Client: The target is the mannitol operon repressor from Bibersteinia trehalosi, or possibly one domain of it. What does its binding site look like?

Target: MTEHNDFIEQLSEKDNIHAFLALCCQKIADQIDCLIERVFRKQDFALKSVVDSLFEHQGPLADLSVRLKVLLGLGVISVECYQDLSLLLRAEQIVKKEHSLTFASPQVLKFAERLNLADVQQINGLIQSFPTLNDPNSLQYQMQQMRIEKMVRSCLILTVVELLEALDVESPL

Consultant: It is mostly helical and mixes two surfaces. Greasy residues such as I8, L126, M151, I157 and L158 want hydrophobic cover, while charged ones such as E9, D119, R147, K150, R153 and E162 want partners. The flexible start of the chain, M1 and T2, also lies at the edge. Structures and binding verdicts here all come from computation; no experiment backs them.

Client: The starting binder is a 63-residue miniprotein.

Starting binder: MKKRSKKEFFSIFFEAYKKFKGSENAEEDLVEFLKDRGFSSALIRLFEEFFFALSGFSFFFLR

Modelled complex:
């Protein structure tokens, strides 16, 4: 947890879902690269050579997807971790295409509910206790949306940190 | 392996929320409560923000 304090601060500074997910995916990619290197440092050189040759000619996203499958296949990460990481990568691609999304958008809440490591159902229950407001131009509506966004962002930060901790395996095989 | 999951952090936070919501010293009490339980400064700031978002403290003080 302590080695992720700077990252928590960086994510807390992202006030839009686009910049947030971009930073998350960048950090995840870096951690996966480090984990792959640790795994193959201790493995037979033949396996490392095959994996290295597969990754040299792939685009960044394709490389990351393949690396996740390798880590799952070797048992280094759990199915739940693999599913959550894959979902975050997919969500980042979807969010790139729709600039109006916020942390409070139904699409964002929907993907957050699918994360195995997230307790967004608890957050959704809390959000539903807020008064229903119908005027999106009112100050009350705008302030309520900001409250929801901050709550969702906080939950996502903790979820991503837990995923990064799952990638902190020192003795993977 | 790390000592605490996200679920454990929220459990501790909601204990604090029940104790301190509506208190005039809620911010100071929340920070002290979380610090005593080993939350880092980054986590304390994150849960402080969550506390005020959930309770509406900043909204009330603007009135």
């Amino acid at each position: 947890m302590t080695e992720h304090n700077d990252f928590i601060e960086q994510l807390s500074e992202k006030d839009n879902i686009h910049a947030f997910l971009a930073l998350c995916c960048q950090k995840i990619a870096d951690q996966i690269d480090c984990l792959i290197e640790r795994v193959f440092r201790k493995q037979d050189f033949a396996l490392k050579s095959v994996v290295d040759s597969l990754f040299e000619h792939q685009g960044p996203l394709a490389d990351l997807s393949v690396r996740l499958k390798v880590l799952l296949g070797l048992g280094v990460i759990s199915v739940e971790c693999y599913q959550d990481l894959s979902l975050l990568l997919r969500a980042e691609q979807i969010v790139k295409k729709e600039h109006s999304l916020t942390f409070a958008s139904p699409q964002v809440l929907k993907f957050a509910e699918r994360l195995n490591l997230a307790d967004v159902q608890q957050i959704n229950g809390l959000i539903q206790s807020f008064p229903t407001l119908n005027d999106p131009n009112s100050l009350q509506y705008q302030m309520q949306q900001m409250r929801i966004e901050k709550m969702v962002r906080s939950c996502l930060i903790l979820t991503v940190v837990e995923l990064l901790e799952a990638l902190d395996v020192e003795s993977p095989l | 392996m790390k000592k605490r999951s996200k679920k454990e952090f929220f459990s501790i936070f909601f204990e604090a929320y029940k104790k301190f919501k509506g208190s005039e010293n809620a911010e100071e009490d929340l920070v002290e409560f979380l610090k005593d339980r080993g939350f880092s400064s980054a986590l304390i700031r994150l849960f402080e923000e969550f506390f005020f978002a959930l309770s509406g403290f900043s909204f009330f003080f603007l009135r």

Consultant: Its contacts come from helix 1, helix 3 and the loops beside them. Each edit below is made on the best design so far, which at first is this one.

Client: First, a double variant, L43G with L54M. Both leucines are on helix 3: L43 covers the target's M1 and I8, and L54 covers L126 and M151 while its backbone hydrogen-bonds to R147. What is the net effect on binding?

Consultant: A large net loss in predicted binding, so the starting design stays the best so far. The variant's pose is too uncertain to read new contacts from. Glycine has no side chain to cover M1 and I8, which may be part of the problem, but the two edits can't be separated here.

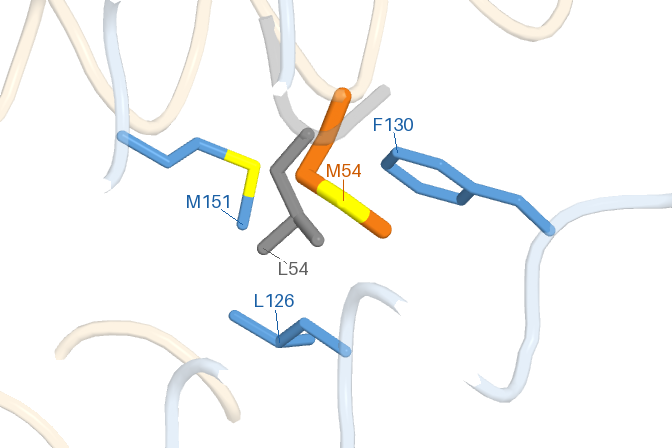
The L54M edit in close-up, old side chain gray and new one orange, with the target's L126, F130 and M151 in blue. Only one of the repeated predictions is pictured each time, with dashes for its possible hydrogen bonds; the text follows the consensus of the predictions, so the two can differ.

Client: Next, K2I with F59N. K2 is in the loop before helix 1 and F59 is late in helix 3. Neither has a steady contact with the target. Beneficial, detrimental or neutral?

Consultant: Detrimental, by a wide margin in the prediction, and the best design so far is unchanged. The model gives no trustworthy placement for I2 or N59, and the old contacts don't explain so large a drop.

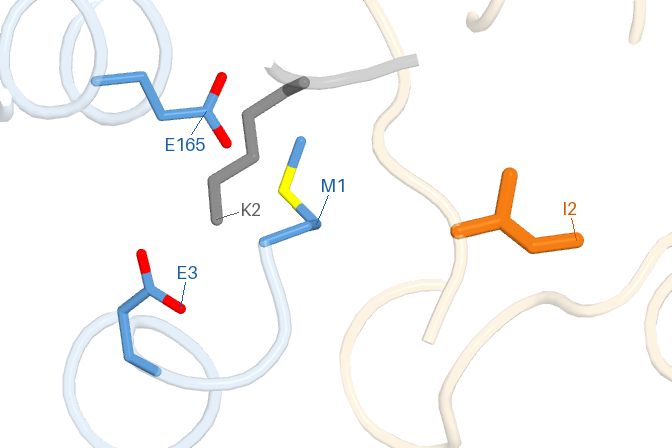
The K2I edit laid onto the earlier design's pose, near the target's M1, E3 and E165.

Client: Then S40A with A42V, where helix 3 begins. S40 hydrogen-bonds to the target's N5, and A42 nestles against N5, I8 and E9. Is the variant an improvement or a regression?

Consultant: A regression, and a large one as modelled; the starting design is kept. The new contacts can't be read reliably. Alanine's side chain can't hydrogen-bond to N5, which may contribute, though the bulkier V42 changes at the same time.

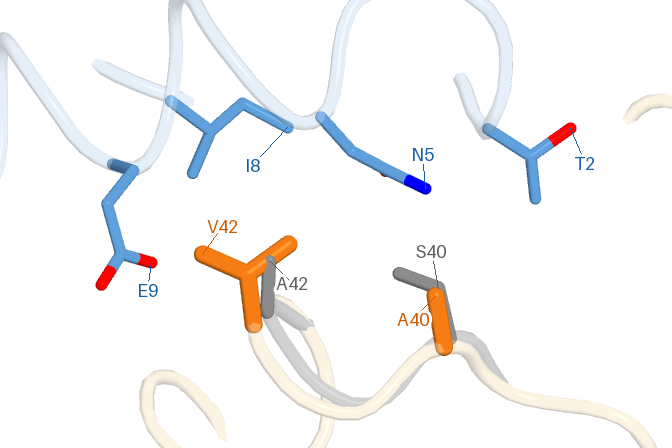
The A42V and S40A edits beside the target's T2, N5, I8 and E9.

Client: What about F10D with F50Y? F10, on helix 1, covers the target's L158. F50, on helix 3, covers I123 and M151. Better, worse or the same?

Consultant: Much worse in predicted binding, so neither edit is carried forward. No dependable pose comes out for D10 or Y50. A likely factor is the negative charge of D10 facing greasy L158, but the variant doesn't isolate it from F50Y.

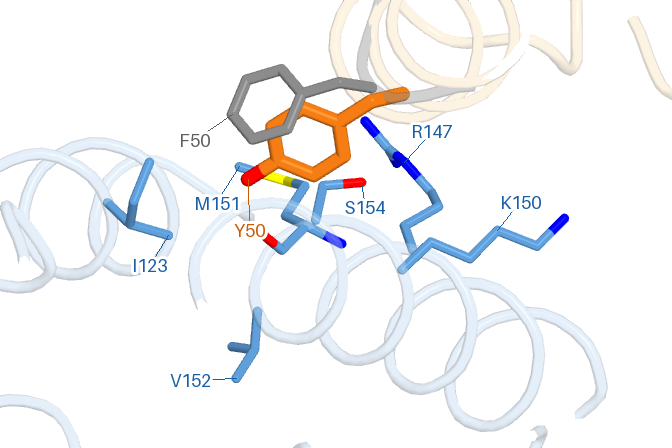
The F50Y edit laid onto the earlier design's pose, among the target's I123, R147, K150, M151, V152 and S154.

Client: Now L54M by itself. The leucine touches the target's L126 and M151, and its backbone bonds to R147. Does the edit likely compromise the hold?

Consultant: Yes, the predicted hold weakens plainly, though less drastically than when L43G comes along. The starting design remains the best so far. M54's own contacts are not resolved with confidence. Methionine is also hydrophobic and of similar size, so the listed contacts don't explain the loss.

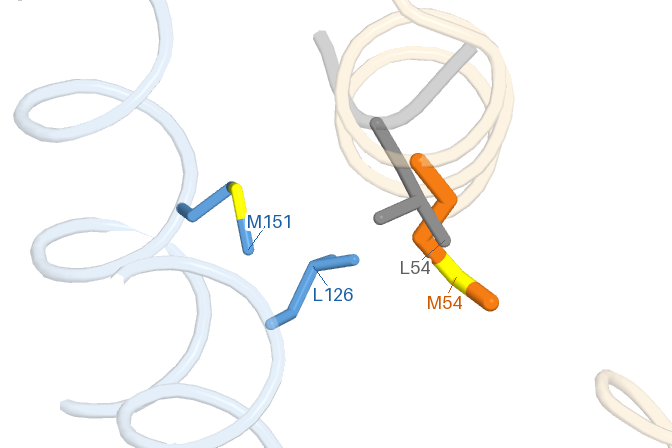
The L54M edit beside the target's L126 and M151.

Client: K6L with S40L. K6, on helix 1, is busy: it forms a salt bridge with the target's D119, hydrogen-bonds to the backbone of L117, lies against A118, L158 and T159, and its own backbone bonds to E162. S40 bonds to N5. What is the net effect?

Consultant: A large net loss in predicted binding, and the best design so far stands. The new leucines have no reliable modelled position. Both edits put a greasy side chain where a polar one met polar partners, which probably suits this part of the target poorly. Their shares can't be told apart.

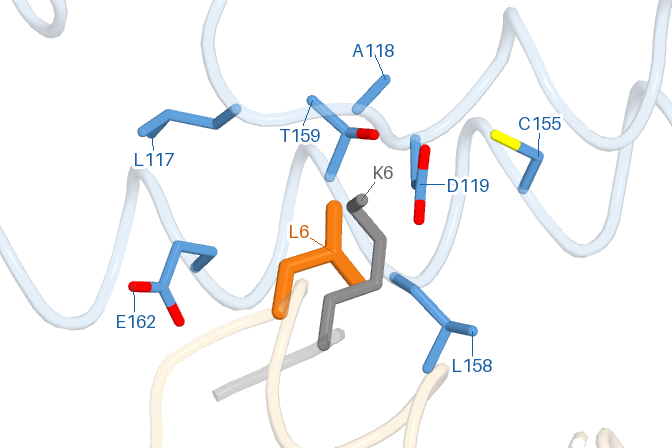
The K6L edit amid the target's L117, A118, D119, C155, L158, T159 and E162.

Client: R4Y is a single edit in the loop before helix 1. R4 only grazes the target's M1. Which label fits?

Consultant: Detrimental, strongly so in the prediction, and R4 is kept. Y4 can't be placed with confidence. An arginine with so little contact gives no obvious reason for a loss this big, so the cause stays open.

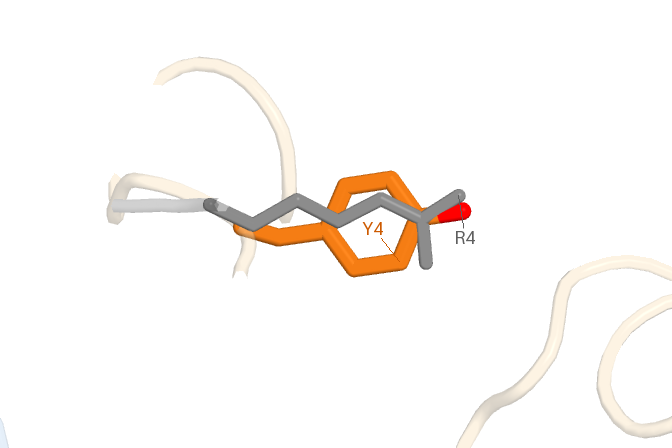
The R4Y edit in the binder's first loop, with no target residue close enough to be drawn.

Client: One residue along, S5K. S5 comes only slightly near the target's E162. Improvement or regression?

Consultant: A regression, again a large one in the computed comparison, so S5 stays. On charge alone, a lysine near E162 might look attractive, but the model settles on no clear pose for it. The contacts don't explain the result.

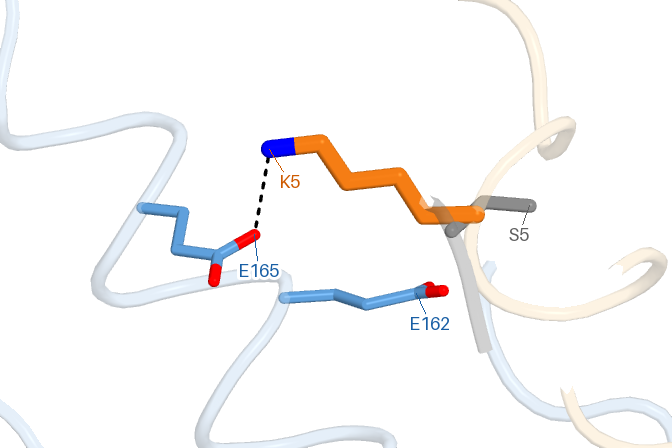
The S5K edit near the target's E162 and E165.

Client: F14N with S40Q. F14, on helix 1, covers the target's L126, and S40 again holds N5. Better, worse or the same?

Consultant: Far worse for predicted binding, and neither edit is adopted. The pose is too uncertain to show what N14 or Q40 touches. Polar asparagine is a poor match for greasy L126, which may account for some of the loss, but Q40 could matter too.

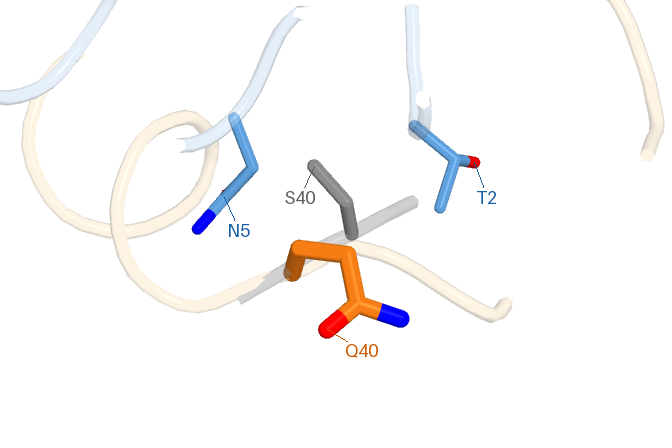
The S40Q edit beside the target's T2 and N5.

Client: R45H with E49L, both on helix 3. R45 forms a salt bridge with the target's E9. E49 forms one with R153 and lies against K150. Would this variant compromise the hold?

Consultant: Yes, severely, according to the predictions, so the starting design still leads. The replacements have no confident contacts. Leucine carries no charge and histidine is at most weakly charged, so both salt bridges probably suffer, in proportions this pair can't reveal.

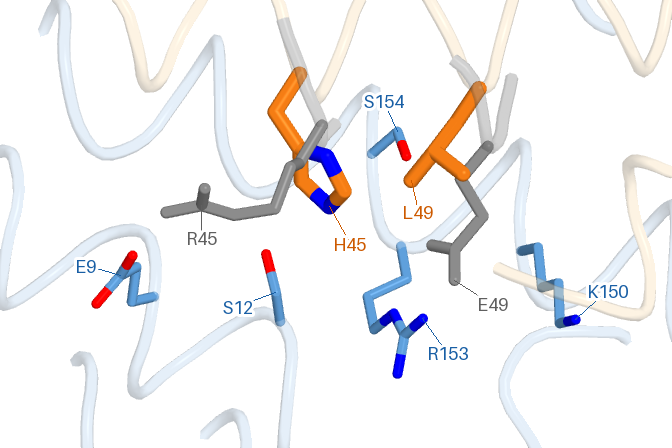
The E49L and R45H edits near the target's E9, S12, K150, R153 and S154.

Client: F9W, alone on helix 1. F9 sits against the target's M1. What is the net effect on binding?

Consultant: A net loss in predicted binding, clear but not among the largest, and F9 is retained. W9's contacts are not modelled reliably. Tryptophan is still aromatic, so its extra bulk is the likelier trouble.

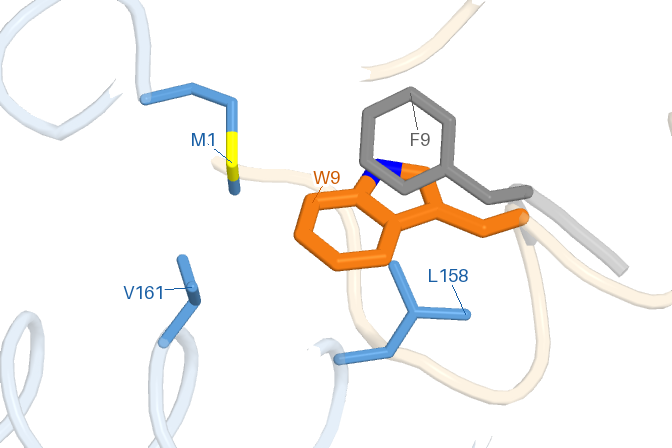
The F9W edit beside the target's M1, L158 and V161.

Client: L46N with L54Q. On helix 3, L46 covers the target's S154, I157 and L158, while L54 covers L126 and M151 and bonds to R147 through its backbone. Beneficial, detrimental or neutral?

Consultant: Detrimental; predicted binding falls plainly, and both leucines stay. No firm pose shows where N46 and Q54 settle. Both are polar side chains set against largely greasy target residues, a probable mismatch, though the blame can't be divided.

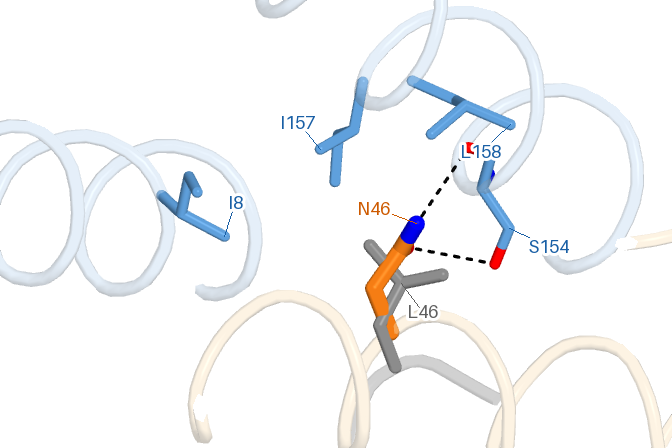
The L46N edit near the target's I8, S154, I157 and L158.

Client: F9Y with S55V. F9 touches the target's M1 from helix 1, and S55, on helix 3, just brushes R147. An improvement or a regression?

Consultant: An improvement, and a large one in predicted binding. This variant becomes the best design so far, so F9Y and S55V are both carried forward. Y9 still covers M1, and V55 has no steady contact. Elsewhere, the binder's F57 gains contacts with the target's I127 and I148, and its backbone bonds to Q144. Those gains probably help, but which edit brings them about is unknown.

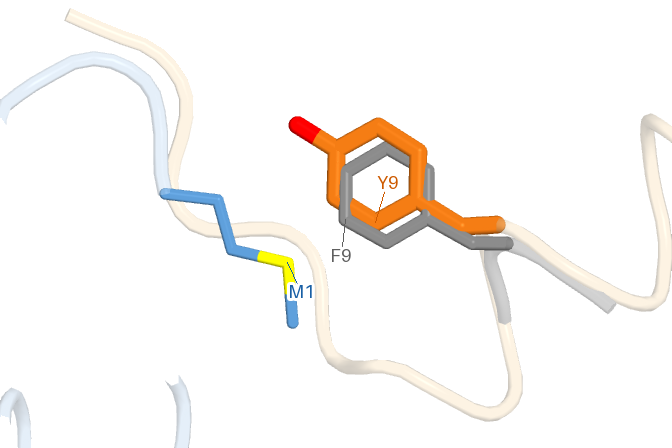
The F9Y edit beside the target's M1.

Client: On that new design, A42S with F61Y. A42 sits against the target's N5, I8 and E9. F61, near the end of helix 3, covers F130, P131 and L133. Better, worse or the same?

Consultant: About the same in predicted binding, so the pair is not carried forward. S42 keeps its neighbours and adds hydrogen bonds to E9 and the backbone of N5. Y61 bonds to the backbone of P131 but no longer covers L133. The polar gains may be offset by that lost greasy contact.

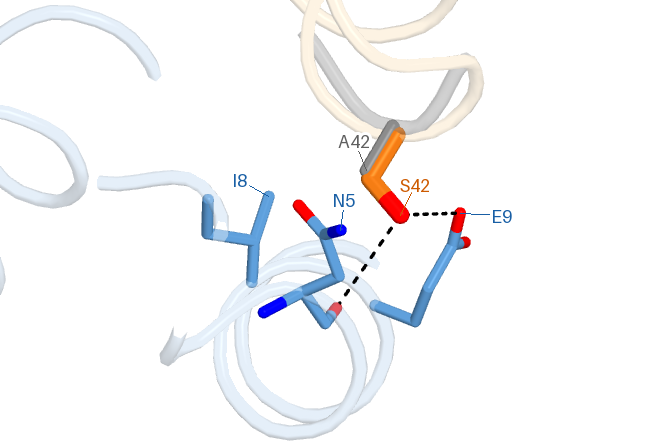
The A42S edit beside the target's N5, I8 and E9.

Client: L43F, by itself. L43 rests on the target's M1 and I8. Is it likely to compromise the hold?

Consultant: Yes, and badly, as predicted; L43 stays. F43 touches I8 and L158 instead, while Y9 loses M1, and both F10 and F47 lose L158. The larger ring probably crowds out its neighbours.

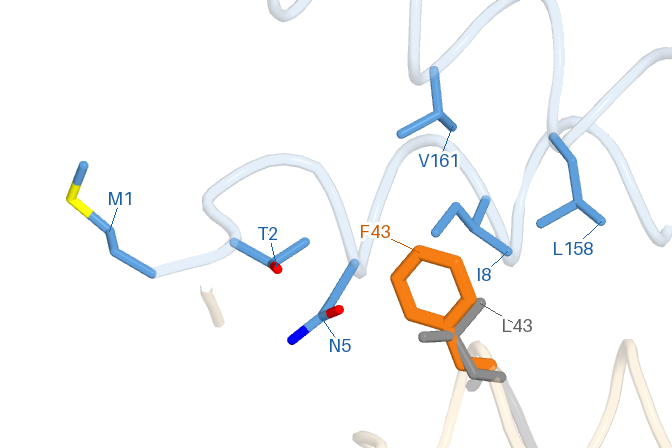
The L43F edit among the target's M1, T2, N5, I8, L158 and V161.

Client: K6S. In the current best design, K6 has its salt bridge with the target's D119, side-chain hydrogen bonds to T159 and the backbone of L117, contacts with A118, L158 and T159, and its backbone bond to E162. What is the net effect of a small serine there?

Consultant: A net gain in predicted binding, plain in size, and K6S is carried forward. S6 keeps L158 and the backbone bond to E162 but gives up the rest. Next door, K7 gains a hydrogen bond to the backbone of N116. That may offset part of the loss, but the listed contacts don't fully explain why the shorter side chain does better.

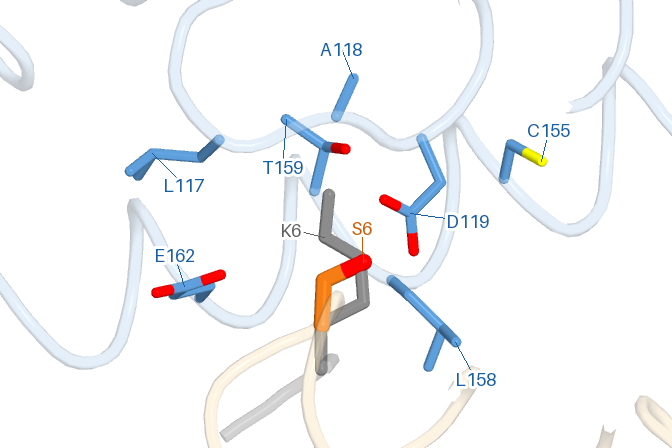
The K6S edit amid the target's L117, A118, D119, C155, L158, T159 and E162.

Client: R4Y with S5K, now together on the updated design. R4 only grazes the target's M1 and E165, and S5 only grazes E162. Which label?

Consultant: Detrimental, with a plain loss in predicted binding, so neither is kept. Y4 has no steady contact and K5 still just skims E162. Y9 moves onto L158 and V161, and its backbone bonds to E162, but S6 loses both its contacts and K7 loses N116. The pair apparently disturbs the start of helix 1, at a cost greater than Y9's gains.

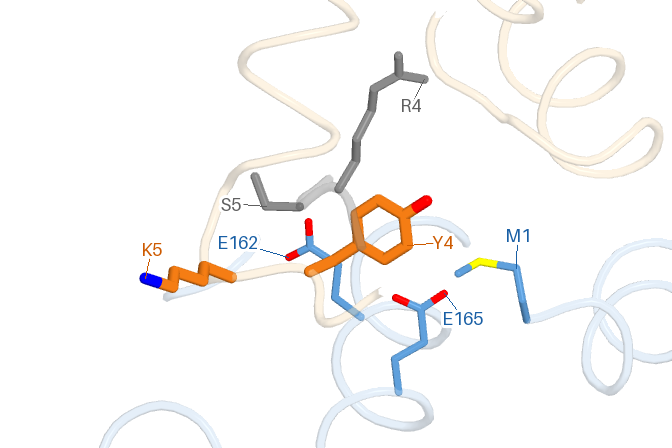
The R4Y and S5K edits near the target's M1, E162 and E165.

Client: L54M with F59N. L54 covers the target's L126 and M151, and F59 has no steady contact. Improvement or regression?

Consultant: A regression, plain rather than large in the prediction, and the pair is dropped. M54 covers the same two residues and N59 still touches nothing steadily. S6 even gains a bond to the backbone of L117, K7 reaches L117, and Y9 reaches L158. The contacts therefore don't explain the loss.

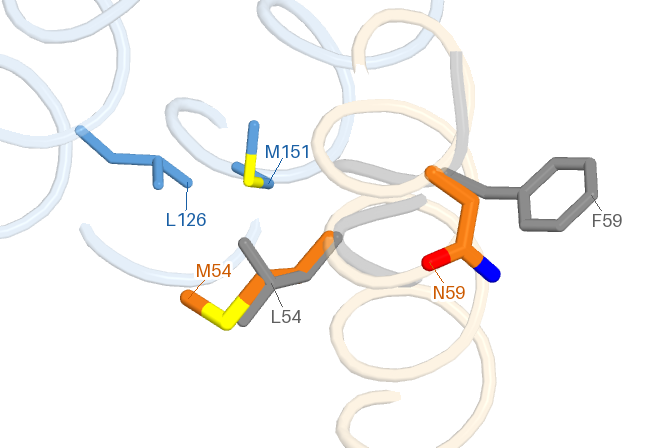
The L54M and F59N edits, with the target's L126 and M151.

Client: Which design is the overall best?

Consultant: The K6S variant, which also carries F9Y and S55V. Its predicted binding is far better than the starting design's.

Final binder: MKKRSSKEYFSIFFEAYKKFKGSENAEEDLVEFLKDRGFSSALIRLFEEFFFALVGFSFFFLR

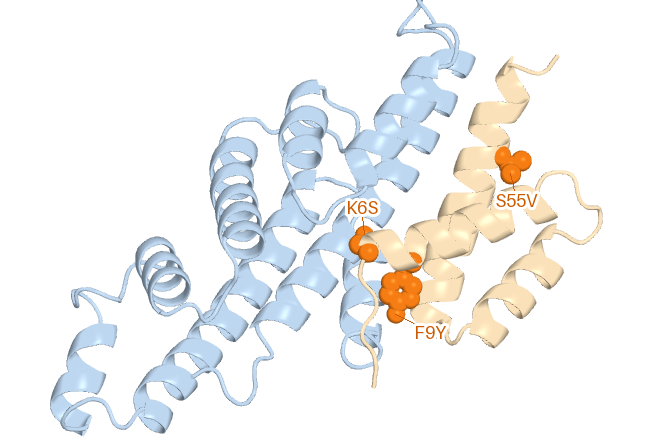
The whole final complex, target pale blue and binder pale orange, with the side chains that differ from the start as orange spheres.

Client: What does this target want from a binder?

Consultant: The predictions favor a greasy face on helix 3, framed by well-placed charges. L46, F47, F50, L54, F57, F60 and F61 cover the target's hydrophobic patches, with F10 helping from helix 1. Leucine is favored at 54: methionine loses every time, alone or paired, and glutamine loses alongside L46N. At 43, leucine's size seems right, since phenylalanine alone does much worse and glycine fails in a pair.

Client: And the polar positions?

Consultant: Keep R45 for the target's E9 and E49 for R153; replacing both together is costly, though neither is tested alone. Keep S40 for N5, with the caution that all its replacements come in losing pairs. Position 42 seems to want something small: alanine works, and serine is tolerated alongside F61Y.

Client: What about helix 1 and the loop before it?

Consultant: Serine is favored at 6 over lysine, while leucine there fails together with S40L. At 9, tyrosine belongs to a strongly favored pair, whereas tryptophan alone loses. Leave R4 and S5 as they are: their few contacts suggest freedom, yet every edit tried there is predicted to hurt. Above all, avoid polar or charged side chains against the greasy patches, extra bulk at 9 and 43, and the assumption that a residue with few contacts is free to change.